# Fitting a minibinder to an aromatic patch on BQ09720

How can a small helical protein cover a surface where broad aromatic rings lie among long, positively charged side chains? The rings offer nonpolar faces to pack against, while the charges need water or polar partners. A site rich in tryptophan, arginine and lysine poses this problem on our target, the UPF0102 protein BQ09720 from Bartonella quintana.

Target sequence: MKKERRQKSFHRGVRAEKWAAWWLRFKWFHIAEIRFKTKCGEIDLIARRGNLVLIVEVKARSTLAEAMAAVSRMNERRIEAAADIWLARQKDRALLDVRFDLIAILPWRLPQHIPAFFTSDK

Starting minibinder, 67 residues: PPPGALADFLREMGYSEEQLRHVARQFLELIATGRAEVPDPDAQLLAFARSMGYASVEEYRRWAAEP

Modelled complex:
């Protein structure tokens, strides 16, 4: 039975983010940030196409269900807090439409892009 | 991006030729069904085909269709 080691898991995460970035670029998004870190949280990718800003969480898992389950409510709050910080730096913030997306990286498959996976409005 | 750069990246991640074809078929299906959420499907299909190492969409479709 295969046991996932810390080193392999870290390297898979970096490659998963690269795959997701490729996928977003094919959709004509510009990658504004990779691993945007703040004291309040971290965002895997921030991408932009015109006034649409994607705040993207990337999960590399064996199945889509596992990738979706890997995003917790605490992660969502941390992502939202980091997004607010990034947005405050944008001169055109008032024009921007923000969407929180999941990109699931599944073995040997095209990335599965789930738009509006969570929202800040509850 | 350089021609074949995506294919090279995926091969480095361990994708076999069969798995690259599977990815190619998935992308063609997304374009064909309008689910790719892309601004210009024709231009993006050509860019994807080139990133997989094919100079034309016709070559890419033919390769993706091989058993």
């Amino acid at each position: 039975m295969k046991k996932e080691r810390r080193q392999k898991s870290f390297h898979r995460g970096v490659r998963a983010e690269k795959w997701a970035a490729w996928w977003l670029r094919f959709k004509w998004f510009h990658i504004a940030e990779i691993r945007f870190k703040t004291k309040c949280g971290e965002i895997d990718l921030i991408a932009r196409r015109g006034n649409l800003v994607l705040i993207v969480e990337v999960k590399a898992r064996s199945t889509l269900a596992e990738a979706m389950a890997a995003v917790s409510r605490m992660n969502e709050r941390r992502i939202e807090a980091a997004a607010d910080i990034w947005l405050a730096r944008q001169k055109d913030r008032a024009l921007l439409d923000v969407r929180f997306d999941l990109i699931a990286i599944l073995p040997w498959r095209l990335p599965q892009h789930i738009p509006a996976f969570f929202t800040s409005d509850k | 991006p350089p021609p074949g750069a995506l294919a090279d990246f995926l091969r480095e991640m361990g994708y076999s030729e069969e798995q690259l074809r599977h990815v190619a078929r998935q992308f063609l299906e997304l374009i064909a069904t309008g689910r790719a959420e892309v601004p210009d499907p024709d231009a993006q299909l050509l860019a994807f085909a080139r990133s997989m190492g094919y100079a034309s969409v016709e070559e890419y479709r033919r390769w993706a269709a091989e058993p």

Every structure and binding effect described here is computed, not measured. Each step makes one or more substitutions in the binder and compares the variant with the running best, initially the starting design.

## 1. P1L, L10I and D40F

Binder residues P1, L10 and D40 rest against target tryptophans W22, W19 and W28, respectively. The variant is thought to be far less able to bind the target.

The binder shifts: L1 and I10 find no steady partner, F40 meets target F26, and binder L6 leaves target W19 and W22. Loosening helix 1 may explain the loss, though no single substitution can be blamed.

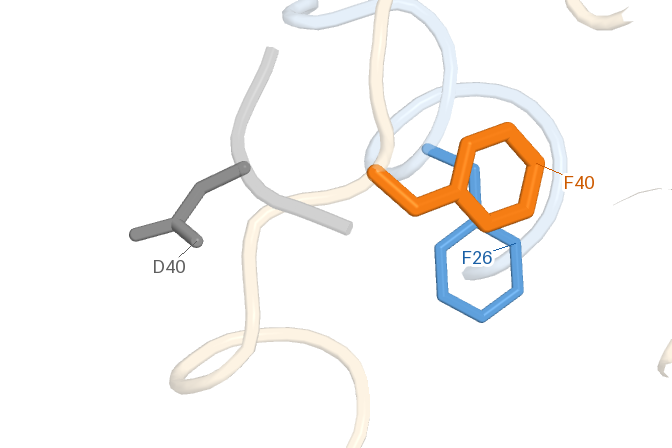
D40F beside target F26, with the old binder laid onto the new pose, the old side chain gray, the new one orange and the target residue blue. The close-ups each come from a single predicted structure, whose polar contacts are dashed; the text goes by what most predictions agree on, which may be fewer bonds.

## 2. P1W, A5L, Q19K and F48Y

Binder P1 and A5 share target W22, Q19 touches target W108, and F48 lies against target F26 and L110. This variant's binding is predicted to be weaker than that of the running best.

W1 spreads over target W22, R25 and F26, and K19 adds target P107. However, L5 only grazes target W22 and Y48 loses target L110, so disturbed helix packing may outweigh the additions.

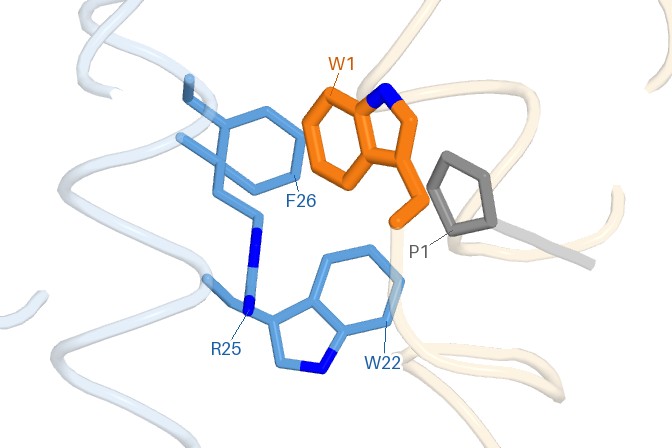
P1W with target W22, R25 and F26, the old binder laid onto the new pose.

## 3. F27I

In binder helix 2, F27 sits against target W23 and L110. F27I appears to have little effect on predicted binding, and is not kept.

Isoleucine retains both partners and adds target F26, while binder M13 loses target R15 and W19. An aromatic ring seems dispensable at position 27 in this background.

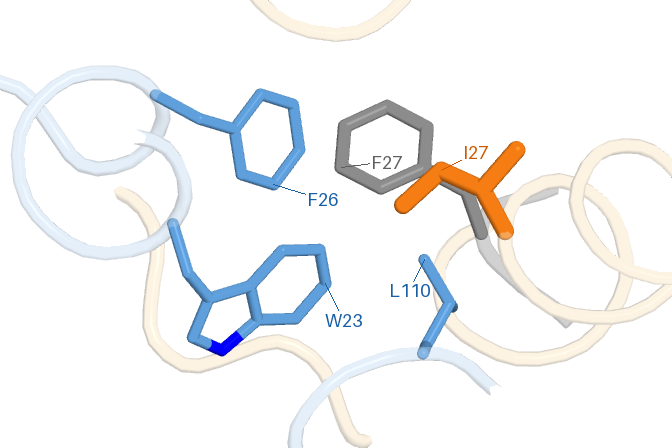
F27I with target W23, F26 and L110.

## 4. D40V

Binder D40, in the loop before helix 3, leans on target W28. The D40V variant's affinity is estimated to be far lower than that of the running best.

V40 makes no lasting contact, and distant binder Y15 loses its hydrogen bond to target W19. Aspartate often stabilizes the start of a helix; branched, nonpolar valine may reshape this junction and unsettle the wider interface.

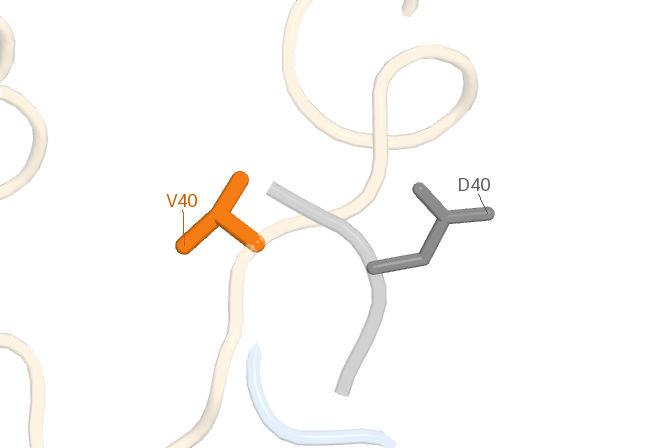
D40V, the old binder laid onto the new pose, with no target residue near enough to draw.

## 5. M13L, Y15F, L30Y and Q44Y

Binder M13 touches target R15 and W19, while Y15 hydrogen-bonds to that tryptophan and touches target W108. L30 covers target W23 and L110, and Q44 meets target W28 and the F26 backbone. Per the model, these substitutions probably impair recognition.

L13 and F15 both lose target W19, and Y30 loses target L110. Y44 lies on target F26 and W28 without glutamine's backbone hydrogen bond. Any of these losses could contribute.

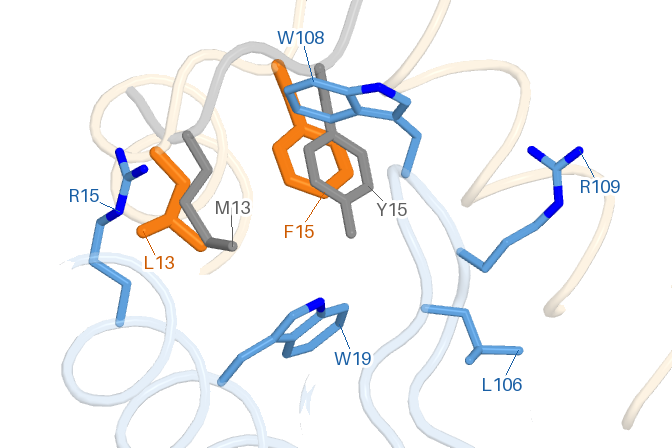
M13L and Y15F with target R15, W19, L106, W108 and R109.

## 6. P1V, E37Y and D40M

Binder E37 forms salt bridges with target K27 and R99, while P1 and D40 touch target W22 and W28. The variant is predicted to be far less able to bind.

It cannot be placed reliably on the target, so its contacts are unknown. Removing acidic loop residues beside a basic patch is one plausible cause.

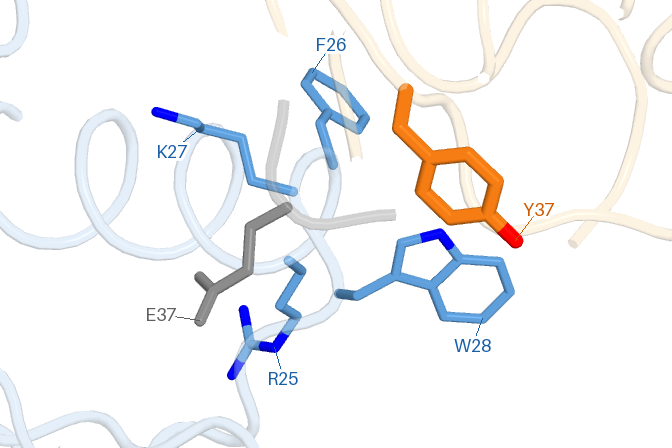
E37Y with target R25, F26, K27 and W28, the old binder laid onto the new pose.

## 7. Q19N

Q19, early in binder helix 2, rests on target W108. The Q19N variant's modelled binding is stronger than that of the running best, and N19 is carried forward.

Asparagine keeps the same partner with an amide side chain one methylene shorter, while binder V23 loses target W19. The shorter reach may fit better, but the contacts do not explain the gain.

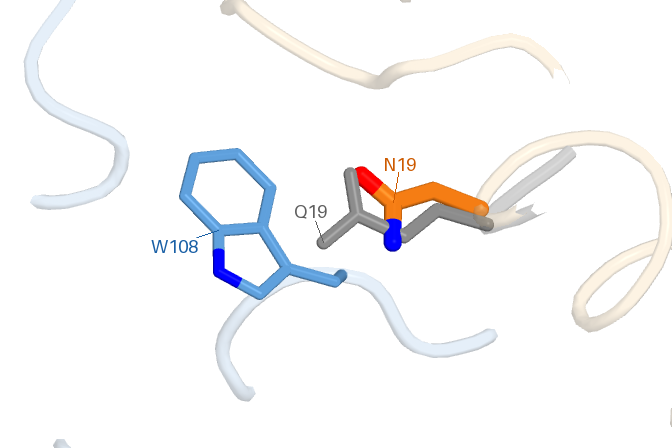
Q19N with target W108.

## 8. F9V, V23F and Q44A

Binder F9 spans target R15, K18, W19 and W22, and V23 touches target R109. Q44 meets target F26 and W28, hydrogen-bonding to the former's backbone. Together, the substitutions appear to leave predicted binding about the same, and none is kept.

V9 retains only target K18 and A44 hardly reaches its partners, but F23 covers target W19, W108, R109 and L110. A ring gained on helix 2 may offset one lost from helix 1.

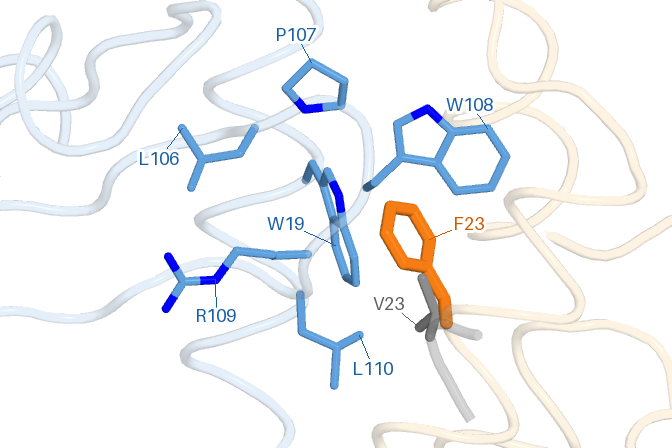
V23F with target W19, L106, P107, W108, R109 and L110.

## 9. P1F, Y15F and A36S

In the binder's loops, P1 touches target W22 and the A36 backbone hydrogen-bonds to target K27. Y15 rests on target W108 and hydrogen-bonds to target W19 and the R109 backbone. Affinity is estimated to be higher than that of the running best, and all three substitutions are kept.

F1 lies across target W22, R25, F26 and W28. F15 gives up its hydrogen bonds and nestles against target F10, W19 and W108, while S36 only brushes target K27. Broader aromatic packing probably helps, though individual contributions are unresolved.

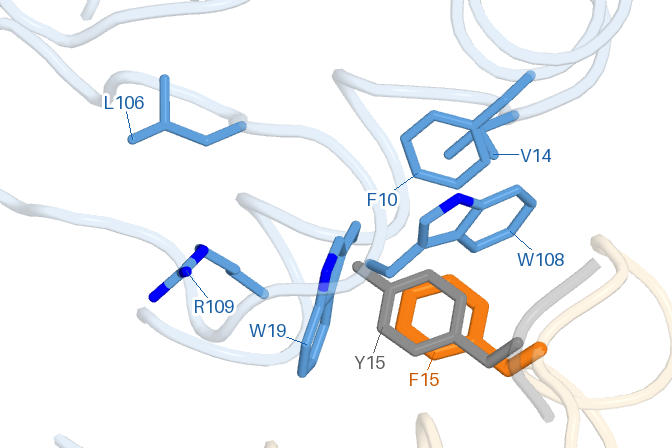
Y15F with target F10, V14, W19, L106, W108 and R109.

## 10. N19W, Q26V and D40Y

Binder N19 touches target W108, and D40 now only grazes target W28. Q26 lies along target R109 and L110, hydrogen-bonding to the latter's backbone. Per the model, this combination probably impairs recognition severely.

No dependable bound arrangement emerges. Valine cannot make glutamine's side-chain hydrogen bond, and the large new rings may be hard to accommodate.

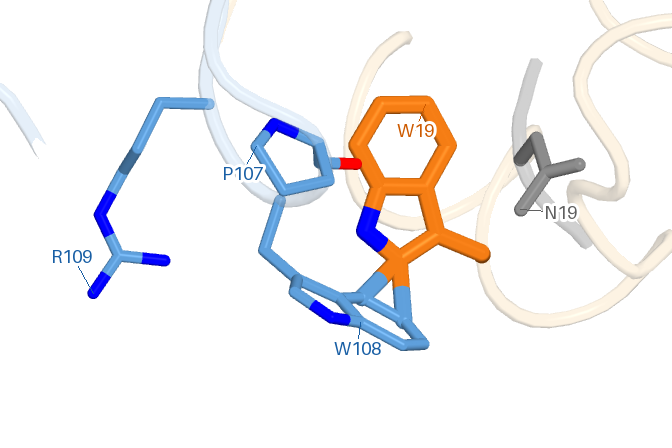
N19W with target P107, W108 and R109.

## 11. Q44H

In binder helix 3, Q44 hydrogen-bonds to the backbone of target F26. Q44H is thought to leave the binder far less able to bind.

Histidine keeps that bond, packs against target F26, K27 and W28, and hydrogen-bonds to the last. Meanwhile, binder H22 loses target R109 and V23 loses target W19. A richer local fit may come at the expense of helix 2 in this background.

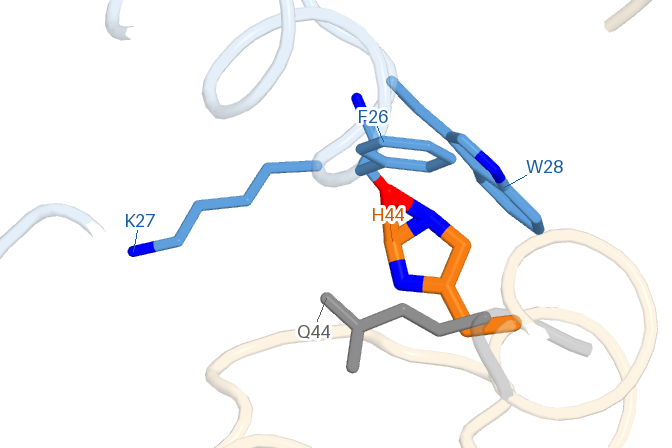
Q44H with target F26, K27 and W28.

## 12. F27H, P41S, Q44H and Y54F

Binder F27 covers target W23 and L110, Q44 bonds to the target F26 backbone, and P41 and Y54 have no steady target partner. This variant's computed binding is stronger than that of the running best, so all four substitutions go forward.

H27 keeps phenylalanine's partners, while H44 retains the backbone bond and settles against target W23 and F26. Binder E37 trades its salt bridge with target K27 for one with R99, and S41 and F54 stay off the interface. Since Q44H alone fares badly, its companions evidently matter, perhaps by adjusting how helix 3 sits.

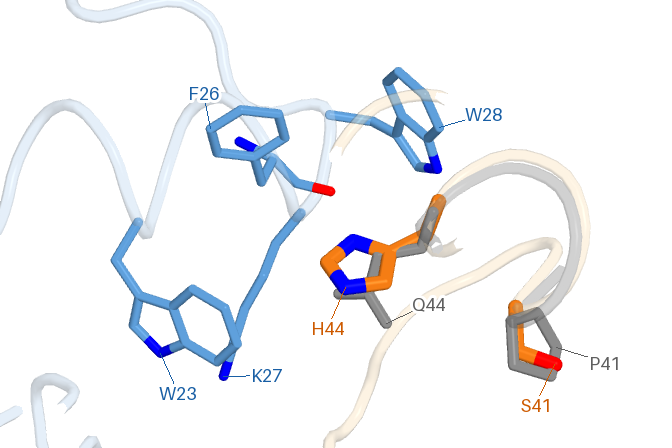
Q44H and P41S with target W23, F26, K27 and W28.

## 13. F15Y, S36E and P39Y

Binder F15 touches target W108, the S36 backbone bonds to target K27, and P39 meets target W28 and R49. The substitutions appear to have no net effect on modelled binding, and are set aside.

Y15 regains its hydrogen bonds, and E36 forms a salt bridge with target K27 and hydrogen bonds to target W23 and the H113 backbone. However, Y39 loses target R49 and binder E37 loses target R99. These losses, and the cost of stripping water from polar groups, may cancel the gains.

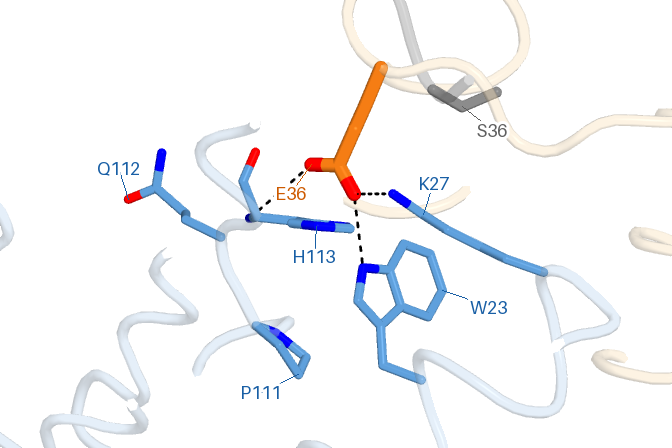
S36E with target W23, K27, P111, Q112 and H113.

## 14. D40A

Binder D40 makes only glancing contact with target W28. The D40A variant's affinity is estimated to be close to that of the running best, and D40 stays.

Alanine has no steady target partner, so the negative charge seems unnecessary in this background. The earlier losses with valine, phenylalanine, methionine and tyrosine may reflect bulk or shape, although only valine is tested alone.

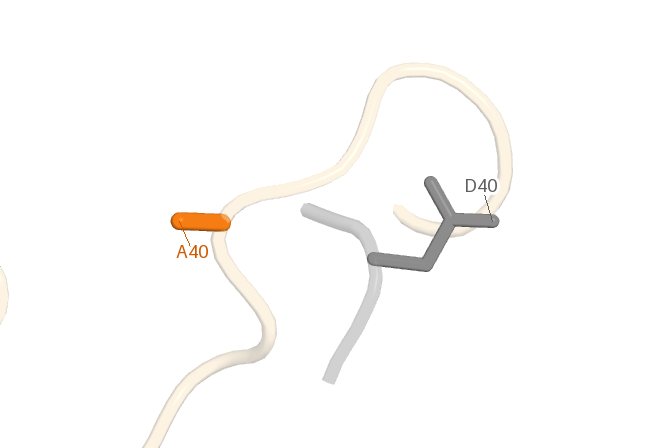
D40A, the old binder laid onto the new pose, with no target residue close enough to show.

## 15. F9V

In binder helix 1, F9 now contacts target K18, W19 and W22. Per the model, F9V probably impairs recognition slightly.

Valine keeps target K18 and W22 but loses W19. Its shorter reach is the likely cost, this time without the larger residue at binder position 23 that accompanies it in step 8.

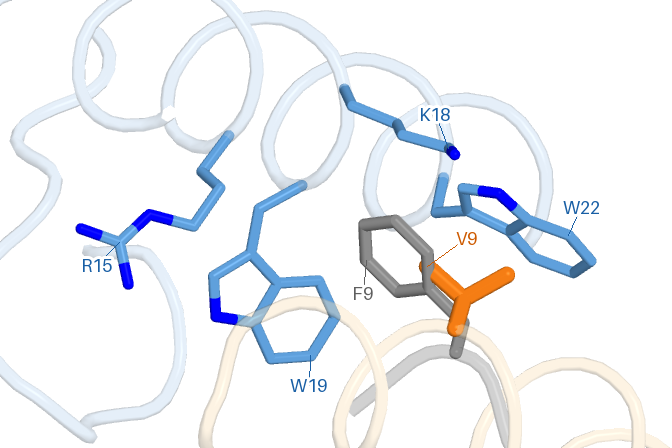
F9V with target R15, K18, W19 and W22.

## 16. H27L

Binder H27 rests against target W23 and L110. H27L is expected to leave the binder much less able to bind.

L27 retains only target W23, binder V23 loses target W19 and L110, and S36 loses its bond to target K27. Because isoleucine substitutes adequately for phenylalanine in step 3, shape and surroundings seem likelier causes than nonpolar character alone.

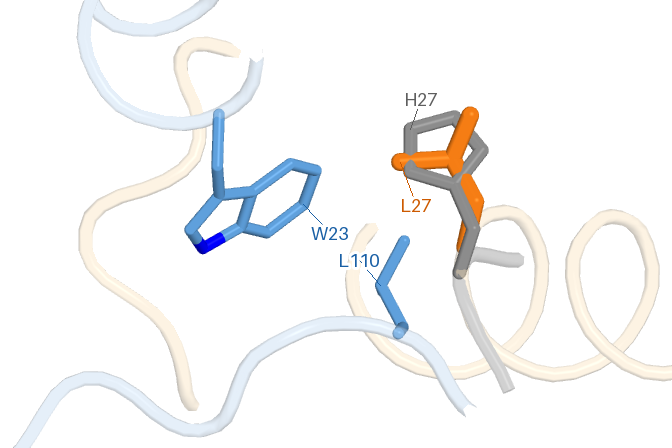
H27L with target W23 and L110.

## 17. F1W, N19Y and H27M

Binder F1 covers target W22, R25, F26 and W28; N19 touches target W108; and H27 meets target W23 and L110. This variant's predicted binding is far weaker than that of the running best.

W1 loses target W28, while M27 keeps both partners. Y19 adds a hydrogen bond to target W19, but binder M13 and V23 leave that ring and F15 leaves target W108. Tyrosine may displace its neighbors, though its effect is not isolated.

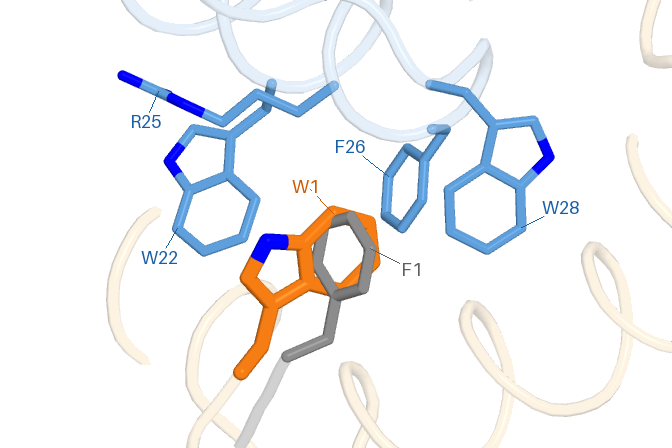
F1W with target W22, R25, F26 and W28.

## 18. E37D

Binder loop residue E37 forms a salt bridge with target R99 and touches target P115. E37D appears to leave computed binding essentially unchanged, and E37 stays.

The shorter aspartate holds neither contact. That this costs so little suggests the salt bridge contributes modestly, as is common where water competes for the charges.

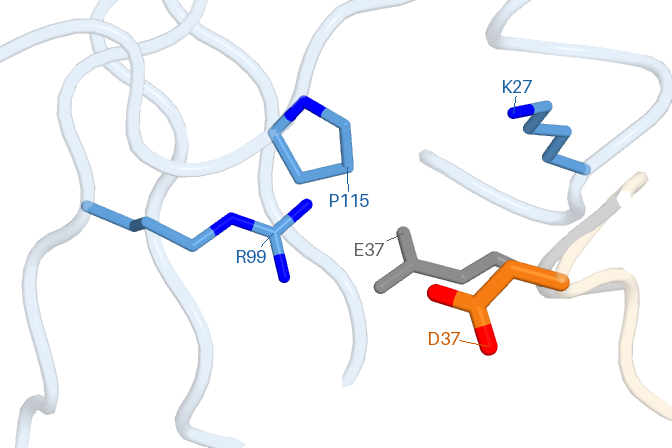
E37D with target K27, R99 and P115.

## What this target wants from a binder

The overall best is the design from step 12, carrying P1F, Y15F, Q19N, F27H, A36S, P41S, Q44H and Y54F. It is predicted to bind far better than the starting design, and its interface is modelled with confidence.

Final sequence: FPPGALADFLREMGFSEENLRHVARQHLELIATGRSEVPDSDAHLLAFARSMGFASVEEYRRWAAEP

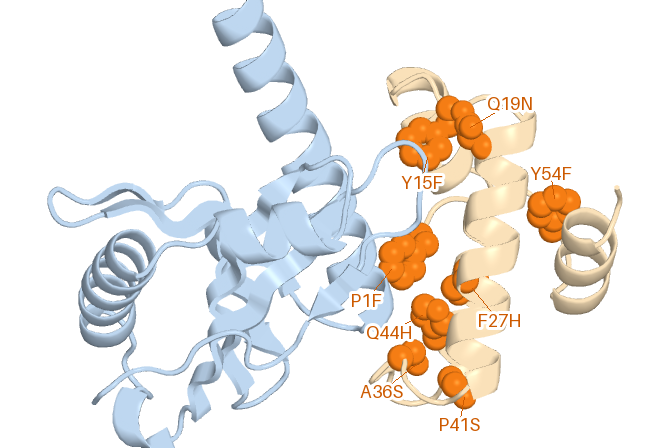
The whole final complex, with the target pale blue, the binder pale orange and the side chains that differ from the start as orange spheres.

The predictions favor broad nonpolar coverage of the target's aromatic helix. Binder F1, L6, F9, L10 and M13 together cover target W19, W22 and F26, while binder L30 and F48 meet target W23. Phenylalanine is slightly preferred to valine at binder position 9; at positions 1 and 15, its support comes only from a combined change.

Along the target loop from W108 to L110, the favored binder places a compact amide at position 19, valine at 23 and a glutamine at 26 that hydrogen-bonds to the target backbone. Histidines at binder positions 27 and 44 fit against target W23, with H44 also bonding to the target F26 backbone, but they are favored as part of a set with S41 and F54.

The predictions argue against H44 on its own, leucine in place of H27, and branched or bulky nonpolar residues at binder position 40, where aspartate or alanine suffices. Extra hydrogen bonds and salt bridges bring no dependable predicted gain. Above all, the predictions favor side chains that fit locally while leaving the rest of the binder seated on the target's rings.